A phenylalanine sits on a strand of our target, in a site it shares with a helical isoleucine and several acidic side chains. The target is a DUF1883 domain-containing protein from Budvicia aquatica, possibly a single domain of it, and the binder is an 88-residue miniprotein. Every structure and binding outcome here came from a model, and none was measured.

The target sequence: MTHLHKRIHLYKGDNVEVSCTHECTVLLVDDVNYGRYRKDLKFNHVGGGGFFKELPVTLITPRDGQWNVVLFLSDIHRSSGHNESITVTPAGTPTPT

The starting binder: MTQKEAIEILKGLPPNYVGNDDVERIGVFKAIKILAKSPEGREALKKRYAELKKFIGEDGSGPGFQSLTLKKQIELRLFYINIRHLLQ

Co-folded model of the target and the binder:
Amino acid sequence: MTHLHKRIHLYKGDNVEVSCTHECTVLLVDDVNYGRYRKDLKFNHVGGGGFFKELPVTLITPRDGQWNVVLFLSDIHRSSGHNESITVTPAGTPTPT
Amino acid sequence: MTQKEAIEILKGLPPNYVGNDDVERIGVFKAIKILAKSPEGREALKKRYAELKKFIGEDGSGPGFQSLTLKKQIELRLFYINIRHLLQ
């Protein structure tokens, strides 16, 4: 399954705004679960991801770390999907590690 | 790919299934694009679309759909969306 993927360092409470002109599934997963997805294993996502009929949507980062924003678009939508974007709006001062 | 080959691919799919790997899924998505080009192919797509709509349910509420793994749910939604677009 082909997907769009951006790996980002995020901080607890960061807003991850995902925009696309087409319906799609948007997930926020940590590196462990992204690896599980790539290996066809069961995996978890957090931050309010799922299938969205209308975008933009906002996912909420639950803790500091490296995160993977993954978009699953249909072949038809991906061909015309030049209007995707992923924008991070910080929640405030980064949480110390 | 021909209309005949595309029909055989669609007929070979179980009602809740779109493929086991990316190669098979790409082949299935190519097949439905071919089917959309003929009246016979579009009729087969309409039938499959109705079956998928019932299985997935309103906002993904279908019991069989909810029992699928997240990955299979995503794959089936992409297939459903592609068919819907082609039939419009």

That phenylalanine was the target's Phe72, and the binder's fifth helix laid Ile74 and Leu78 against it. Farther along, the same helix met the target's Ile76, while the binder's second helix reached target Met1 and Asp75. We will compare each candidate with the reference, the best design up to that point, beginning with the starting binder.

The first candidate carried E75H, replacing a fifth-helix glutamate that rested against target Met1. Computed binding stayed about level, and the reference was kept. The histidine only grazed target Thr2 and Tyr37. Neighboring binder residues also let go of Met1, while binder Lys71 gained a hydrogen bond to the Tyr37 backbone and binder Phe29 reached target Ile76. Perhaps the gains and losses cancelled.

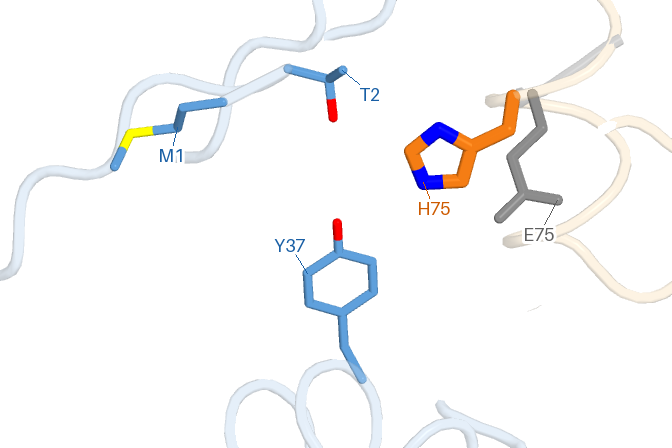
E75H is shown with target Met1, Thr2 and Tyr37, with the old side chain in gray, the new one in orange and target residues in blue. Only one of the repeated predictions is pictured each time, with dashes for its possible hydrogen bonds; the text follows the consensus of the predictions, so the two can differ.

Next came K71W. This binder lysine lay against target Met1 and Tyr37 and formed a salt bridge with Asp40. Computed binding went down. The model could not place the complex reliably, but a bulky, neutral tryptophan cannot pair charges with an aspartate, which may have been the cost.

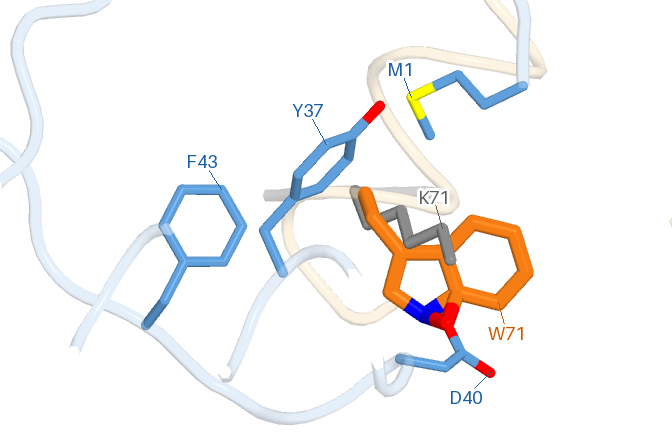
K71W is shown with target Met1, Tyr37, Asp40 and Phe43.

The third candidate combined E75T with R84A, changing the glutamate beside target Met1 and an arginine that formed a salt bridge with target Glu23. The pair was expected to hurt, and no dependable structure emerged. Losing the salt bridge is a plausible reason, although neither substitution was tested alone.

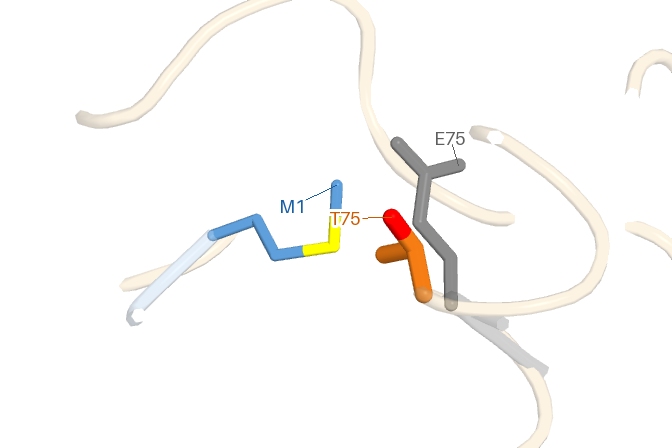
E75T is shown beside target Met1.

Now consider F29Y with I74N. On the binder's second helix, Phe29 touched target Asp75, while Ile74 on the fifth nestled among target Met1, Thr25 and Phe72. Computed binding fell sharply, leaving no trustworthy arrangement to inspect. A polar amide probably suited that largely nonpolar spot poorly, but the tyrosine may have contributed too.

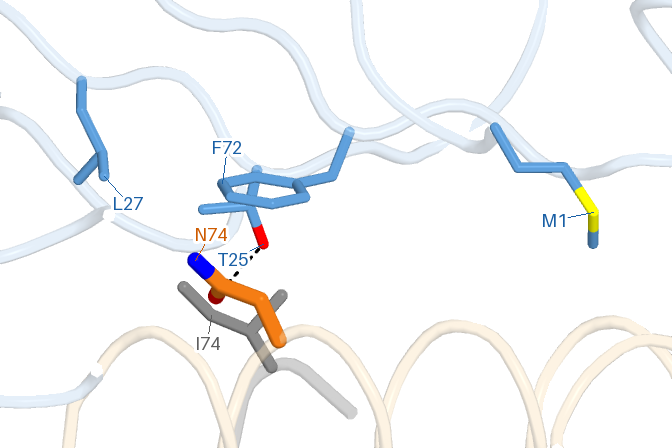
I74N is shown with target Met1, Thr25, Leu27 and Phe72.

Another candidate changed the same two positions, with F29Q and I74E, and added L70M at a leucine that leaned on target Phe43. Here computed binding went down a long way, and the binder's placement was uncertain. Burying a carboxylate beside target Phe72 would be costly, though we cannot divide the loss among three substitutions.

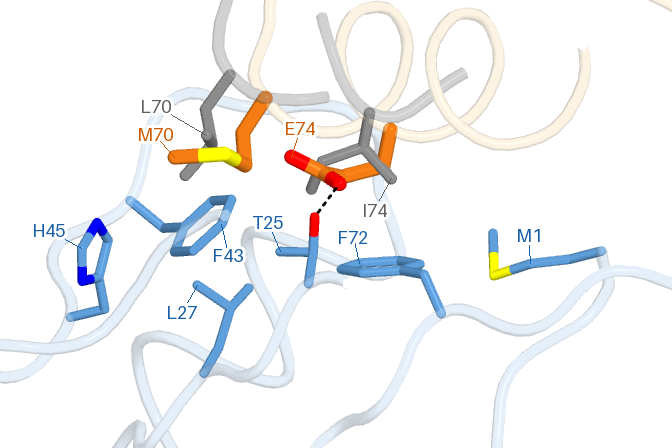
I74E and L70M are shown with target Met1, Thr25, Leu27, Phe43, His45 and Phe72.

What about I74L alone? It exchanged the isoleucine against target Met1, Thr25 and Phe72 for its isomer. This was expected to hurt badly. There was no reliable structure to explain why, but leucine is just as large and similarly greasy, and branches one carbon farther from the backbone. The inference is that shape mattered here, beyond simple hydrophobicity.

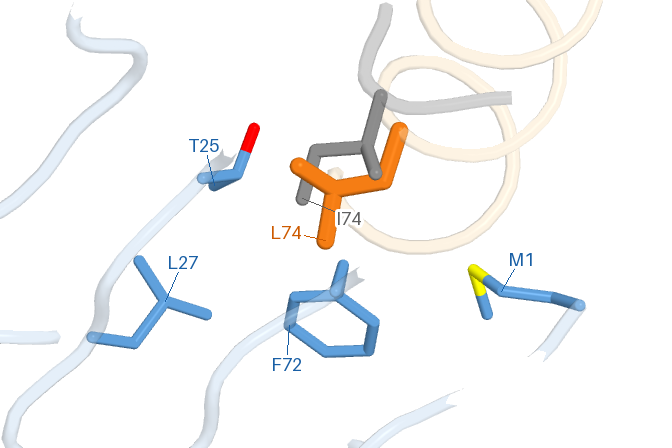
I74L is shown among target Met1, Thr25, Leu27 and Phe72.

The seventh candidate, R77V, replaced a fifth-helix arginine lying against target Phe51. Computed binding dropped, and the new contacts could not be read with confidence. Arginine can stretch its long chain and flat charged tip across an aromatic ring. Valine may have been too short for that, and it is also less comfortable in a helix.

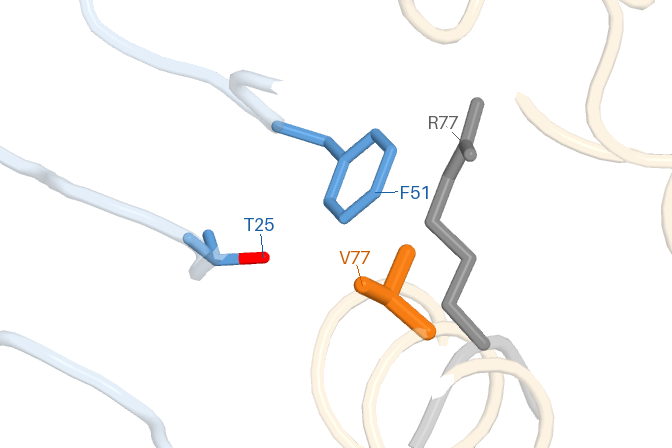
R77V is shown with target Thr25 and Phe51.

Still on the starting binder, E75H returned alongside L78M and N82S. The glutamate had touched target Met1, the leucine Met1, Phe72, Leu73 and Ser74, and the asparagine Ile76. Computed binding went up, and all three substitutions entered the reference.

Binder Met78 kept the leucine's partners except Met1, and Ser82 stayed against target Ile76 while adding a hydrogen bond to target Ser74. Binder His75 merely brushed target Tyr37, whose backbone again bonded to binder Lys71, and other contacts with Met1 fell away. Since E75H alone had been neutral, the flexible methionine, the small polar serine or both probably improved the fit.

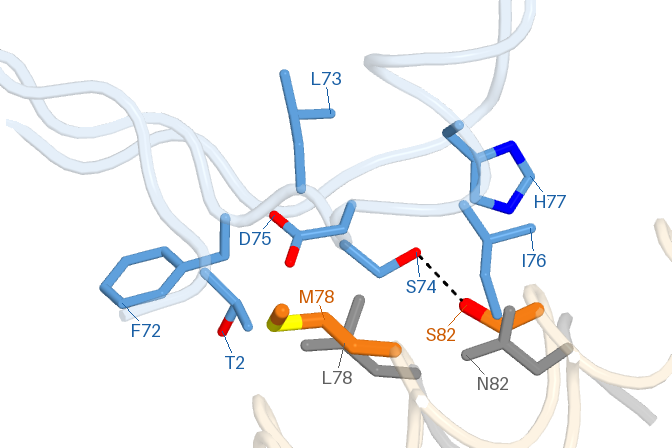
L78M and N82S are shown with target Thr2 and the stretch from Phe72 to His77.

On that reference came E51M and H85E. Binder Glu51, in the third helix, had no lasting contact with the target, and binder His85 now rested on target His77. The combination was expected to help, and it became the reference.

Met51 made no lasting contact either. Binder Glu85 lay against target Ile76 and His77, though close to the like charge of target Glu23, and binder Phe29 shifted from target Ser74 to Asp75 and Ile76. The rearranged packing may have outweighed the repulsion, but neither substitution can claim the gain alone.

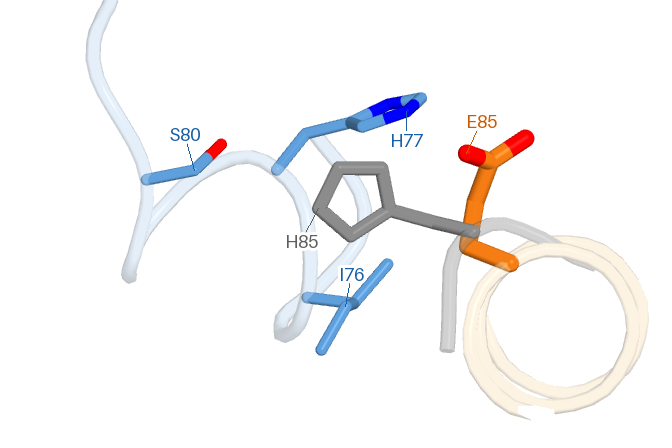
H85E is shown with target Ile76, His77 and Ser80.

The tenth candidate tested F29Y by itself, with the phenylalanine now touching target Asp75 and Ile76. Down went computed binding. The tyrosine kept Asp75 but lost Ile76, and binder Ser82 lost a hydrogen bond it had been making to the Ile76 backbone. The added hydroxyl may have kept the ring from settling against that nonpolar side chain.

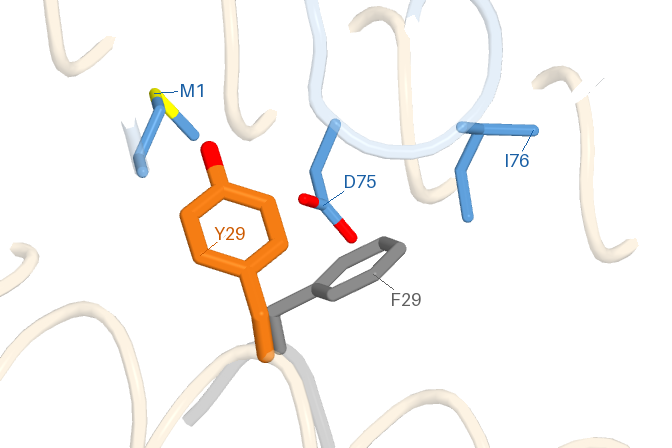
F29Y is shown with target Met1, Asp75 and Ile76.

Then F29L, at the same ring, was paired with I81A, at an isoleucine touching target Glu23, Phe51 and Ser74. Together they were expected to hurt. The leucine reached only target Asp75, and the alanine left Phe51 and scarcely met the other two. Both smaller side chains seem to have given up useful packing, in shares we cannot separate.

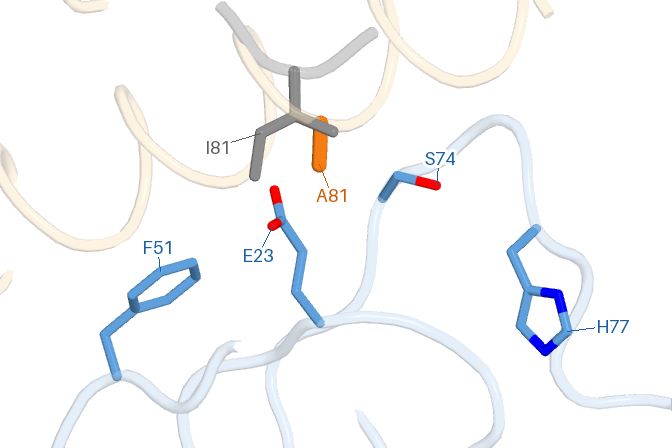
I81A is shown with target Glu23, Phe51, Ser74 and His77.

The next candidate joined D22V, at a second-helix aspartate beside target Met1, to M78Q, at the methionine covering target Phe72, Leu73 and Ser74. Computed binding went down. Valine still touched Met1, while glutamine gained a hydrogen bond to the Leu73 backbone but lost Phe72. Trading contact with that ring for a polar bond was perhaps a poor exchange, though the valine may also have mattered.

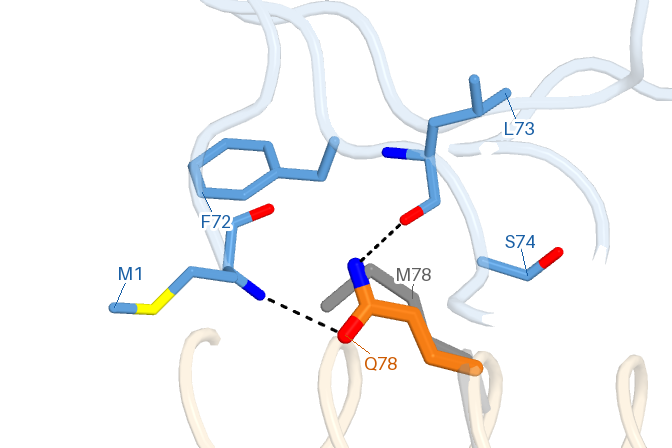
M78Q is shown with target Met1, Phe72, Leu73 and Ser74.

With F55L we moved to the binder's third helix, where the phenylalanine had no persistent target contact. Computed binding rose, and this candidate became the reference. The leucine had no such contact either, so its own position offers no direct explanation. Elsewhere, binder Arg25 gained a salt bridge with target Asp75, and binder Phe29 reached target Ser79. Repacking within the binder might have adjusted its second helix.

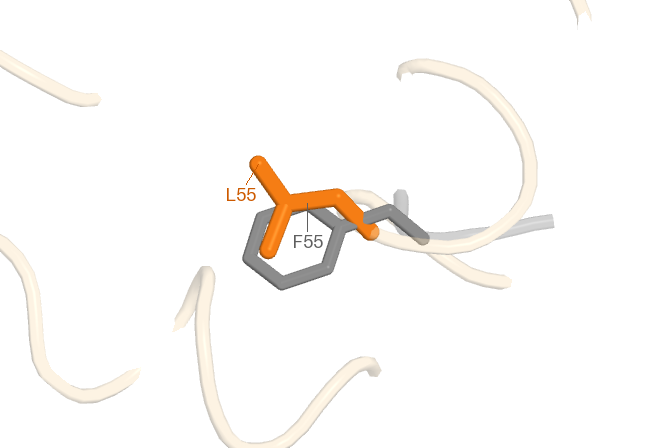
F55L is shown, with no target residue near enough to draw.

F29Y was then tried on this reference, where the ring touched target Asp75, Ile76 and Ser79. This time computed binding went down steeply. Tyrosine retained only Asp75, whose salt bridge passed from binder Arg25 to Lys33, and binder Ser82 again lost its bond to the Ile76 backbone. A snugger fit may have left even less room for the hydroxyl.

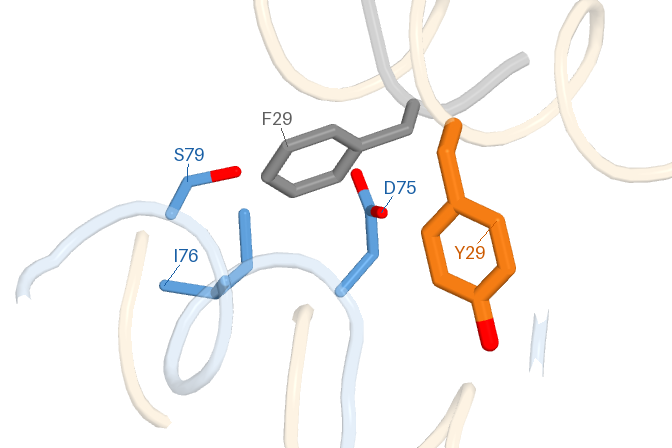
F29Y is shown with target Asp75, Ile76 and Ser79.

Another candidate carried Y80E, S82N and E85Y, all in the fifth helix. Binder Tyr80 had no steady target partner, Ser82 touched target Ile76 and bonded to the backbone of Asp75 and Ile76, and Glu85 lay against target Ile76 and His77, near Glu23. The set was expected to hurt.

Yet asparagine kept the serine's bonds, and the new tyrosine replaced the repulsion from Glu23 with a hydrogen bond. The losses appeared farther away: binder Arg25 left target Asp75, Phe29 left target Ser79, and Lys71 lost its bond to target Tyr37. An attractive local change may have come at the expense of the wider fit.

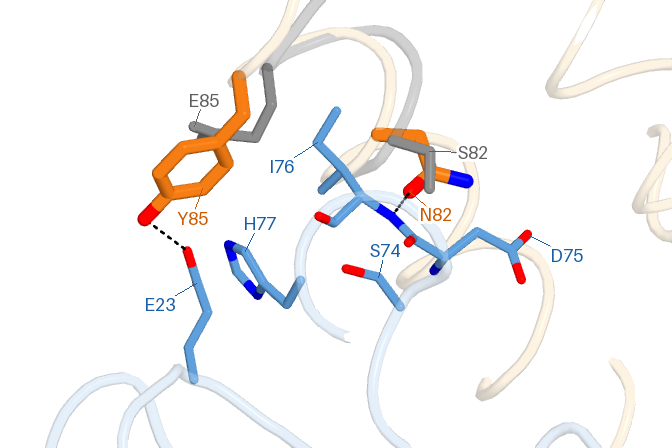
S82N and E85Y are shown with target Glu23, Ser74, Asp75, Ile76 and His77.

The sixteenth candidate put F29Y together with S82N, altering the ring and the serine that both engaged target Asp75 and Ile76. Computed binding fell a long way. Asparagine again preserved the backbone bonds, but tyrosine lost target Ile76 and Ser79, and binder Arg25 lost its salt bridge. Because F29Y alone had caused a large drop, it could account for this one.

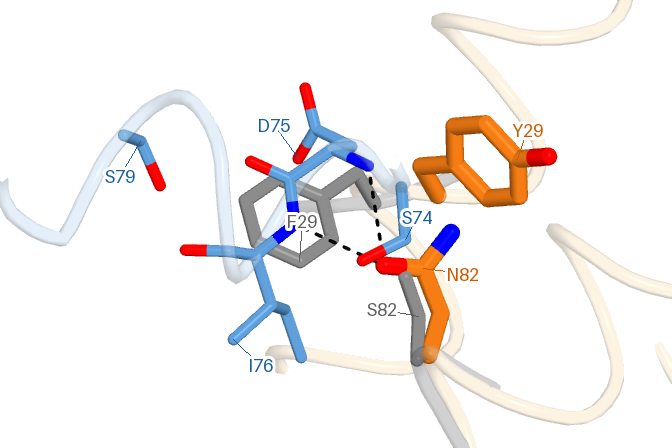
S82N and F29Y are shown with target Ser74, Asp75, Ile76 and Ser79.

The best design overall was therefore the one that added F55L to E75H, L78M, N82S, E51M and H85E. Its computed binding was far above that of the start, and its interface was predicted with confidence.

The final binder: MTQKEAIEILKGLPPNYVGNDDVERIGVFKAIKILAKSPEGREALKKRYAMLKKLIGEDGSGPGFQSLTLKKQIHLRMFYISIRELLQ

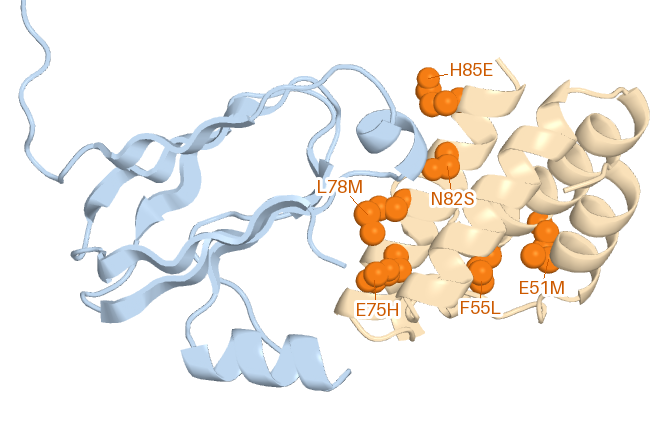
The whole final complex is shown with the target in pale blue, the binder in pale orange and the side chains that differ from the start as orange spheres.

So what does this target want? The predictions favored a helix presenting well-fitted nonpolar side chains to target Phe72: isoleucine specifically at binder position 74, with methionine at 78 in the best design. Around them, binder Arg77 and Ile81 covered target Phe51, Leu70 met target Phe43, Lys71 lay by target Tyr37 and Asp40, and Arg84 paired with target Glu23. At the target's Asp75 and Ile76, the favored arrangement had phenylalanine at binder position 29, serine at 82 bonding to the backbone, Arg25 supplying a countercharge, and Glu85 and Leu86 against the isoleucine.

The clearest things to avoid, each predicted to hurt on its own, were tyrosine at binder position 29, tryptophan at 71, leucine at 74 and valine at 77. Polar residues at 74 or 78 and alanine at 81 or 84 were also disfavored, though they were only tried in combination. With the main contacts preserved, the predictions also left room for gains from a substitution away from the interface.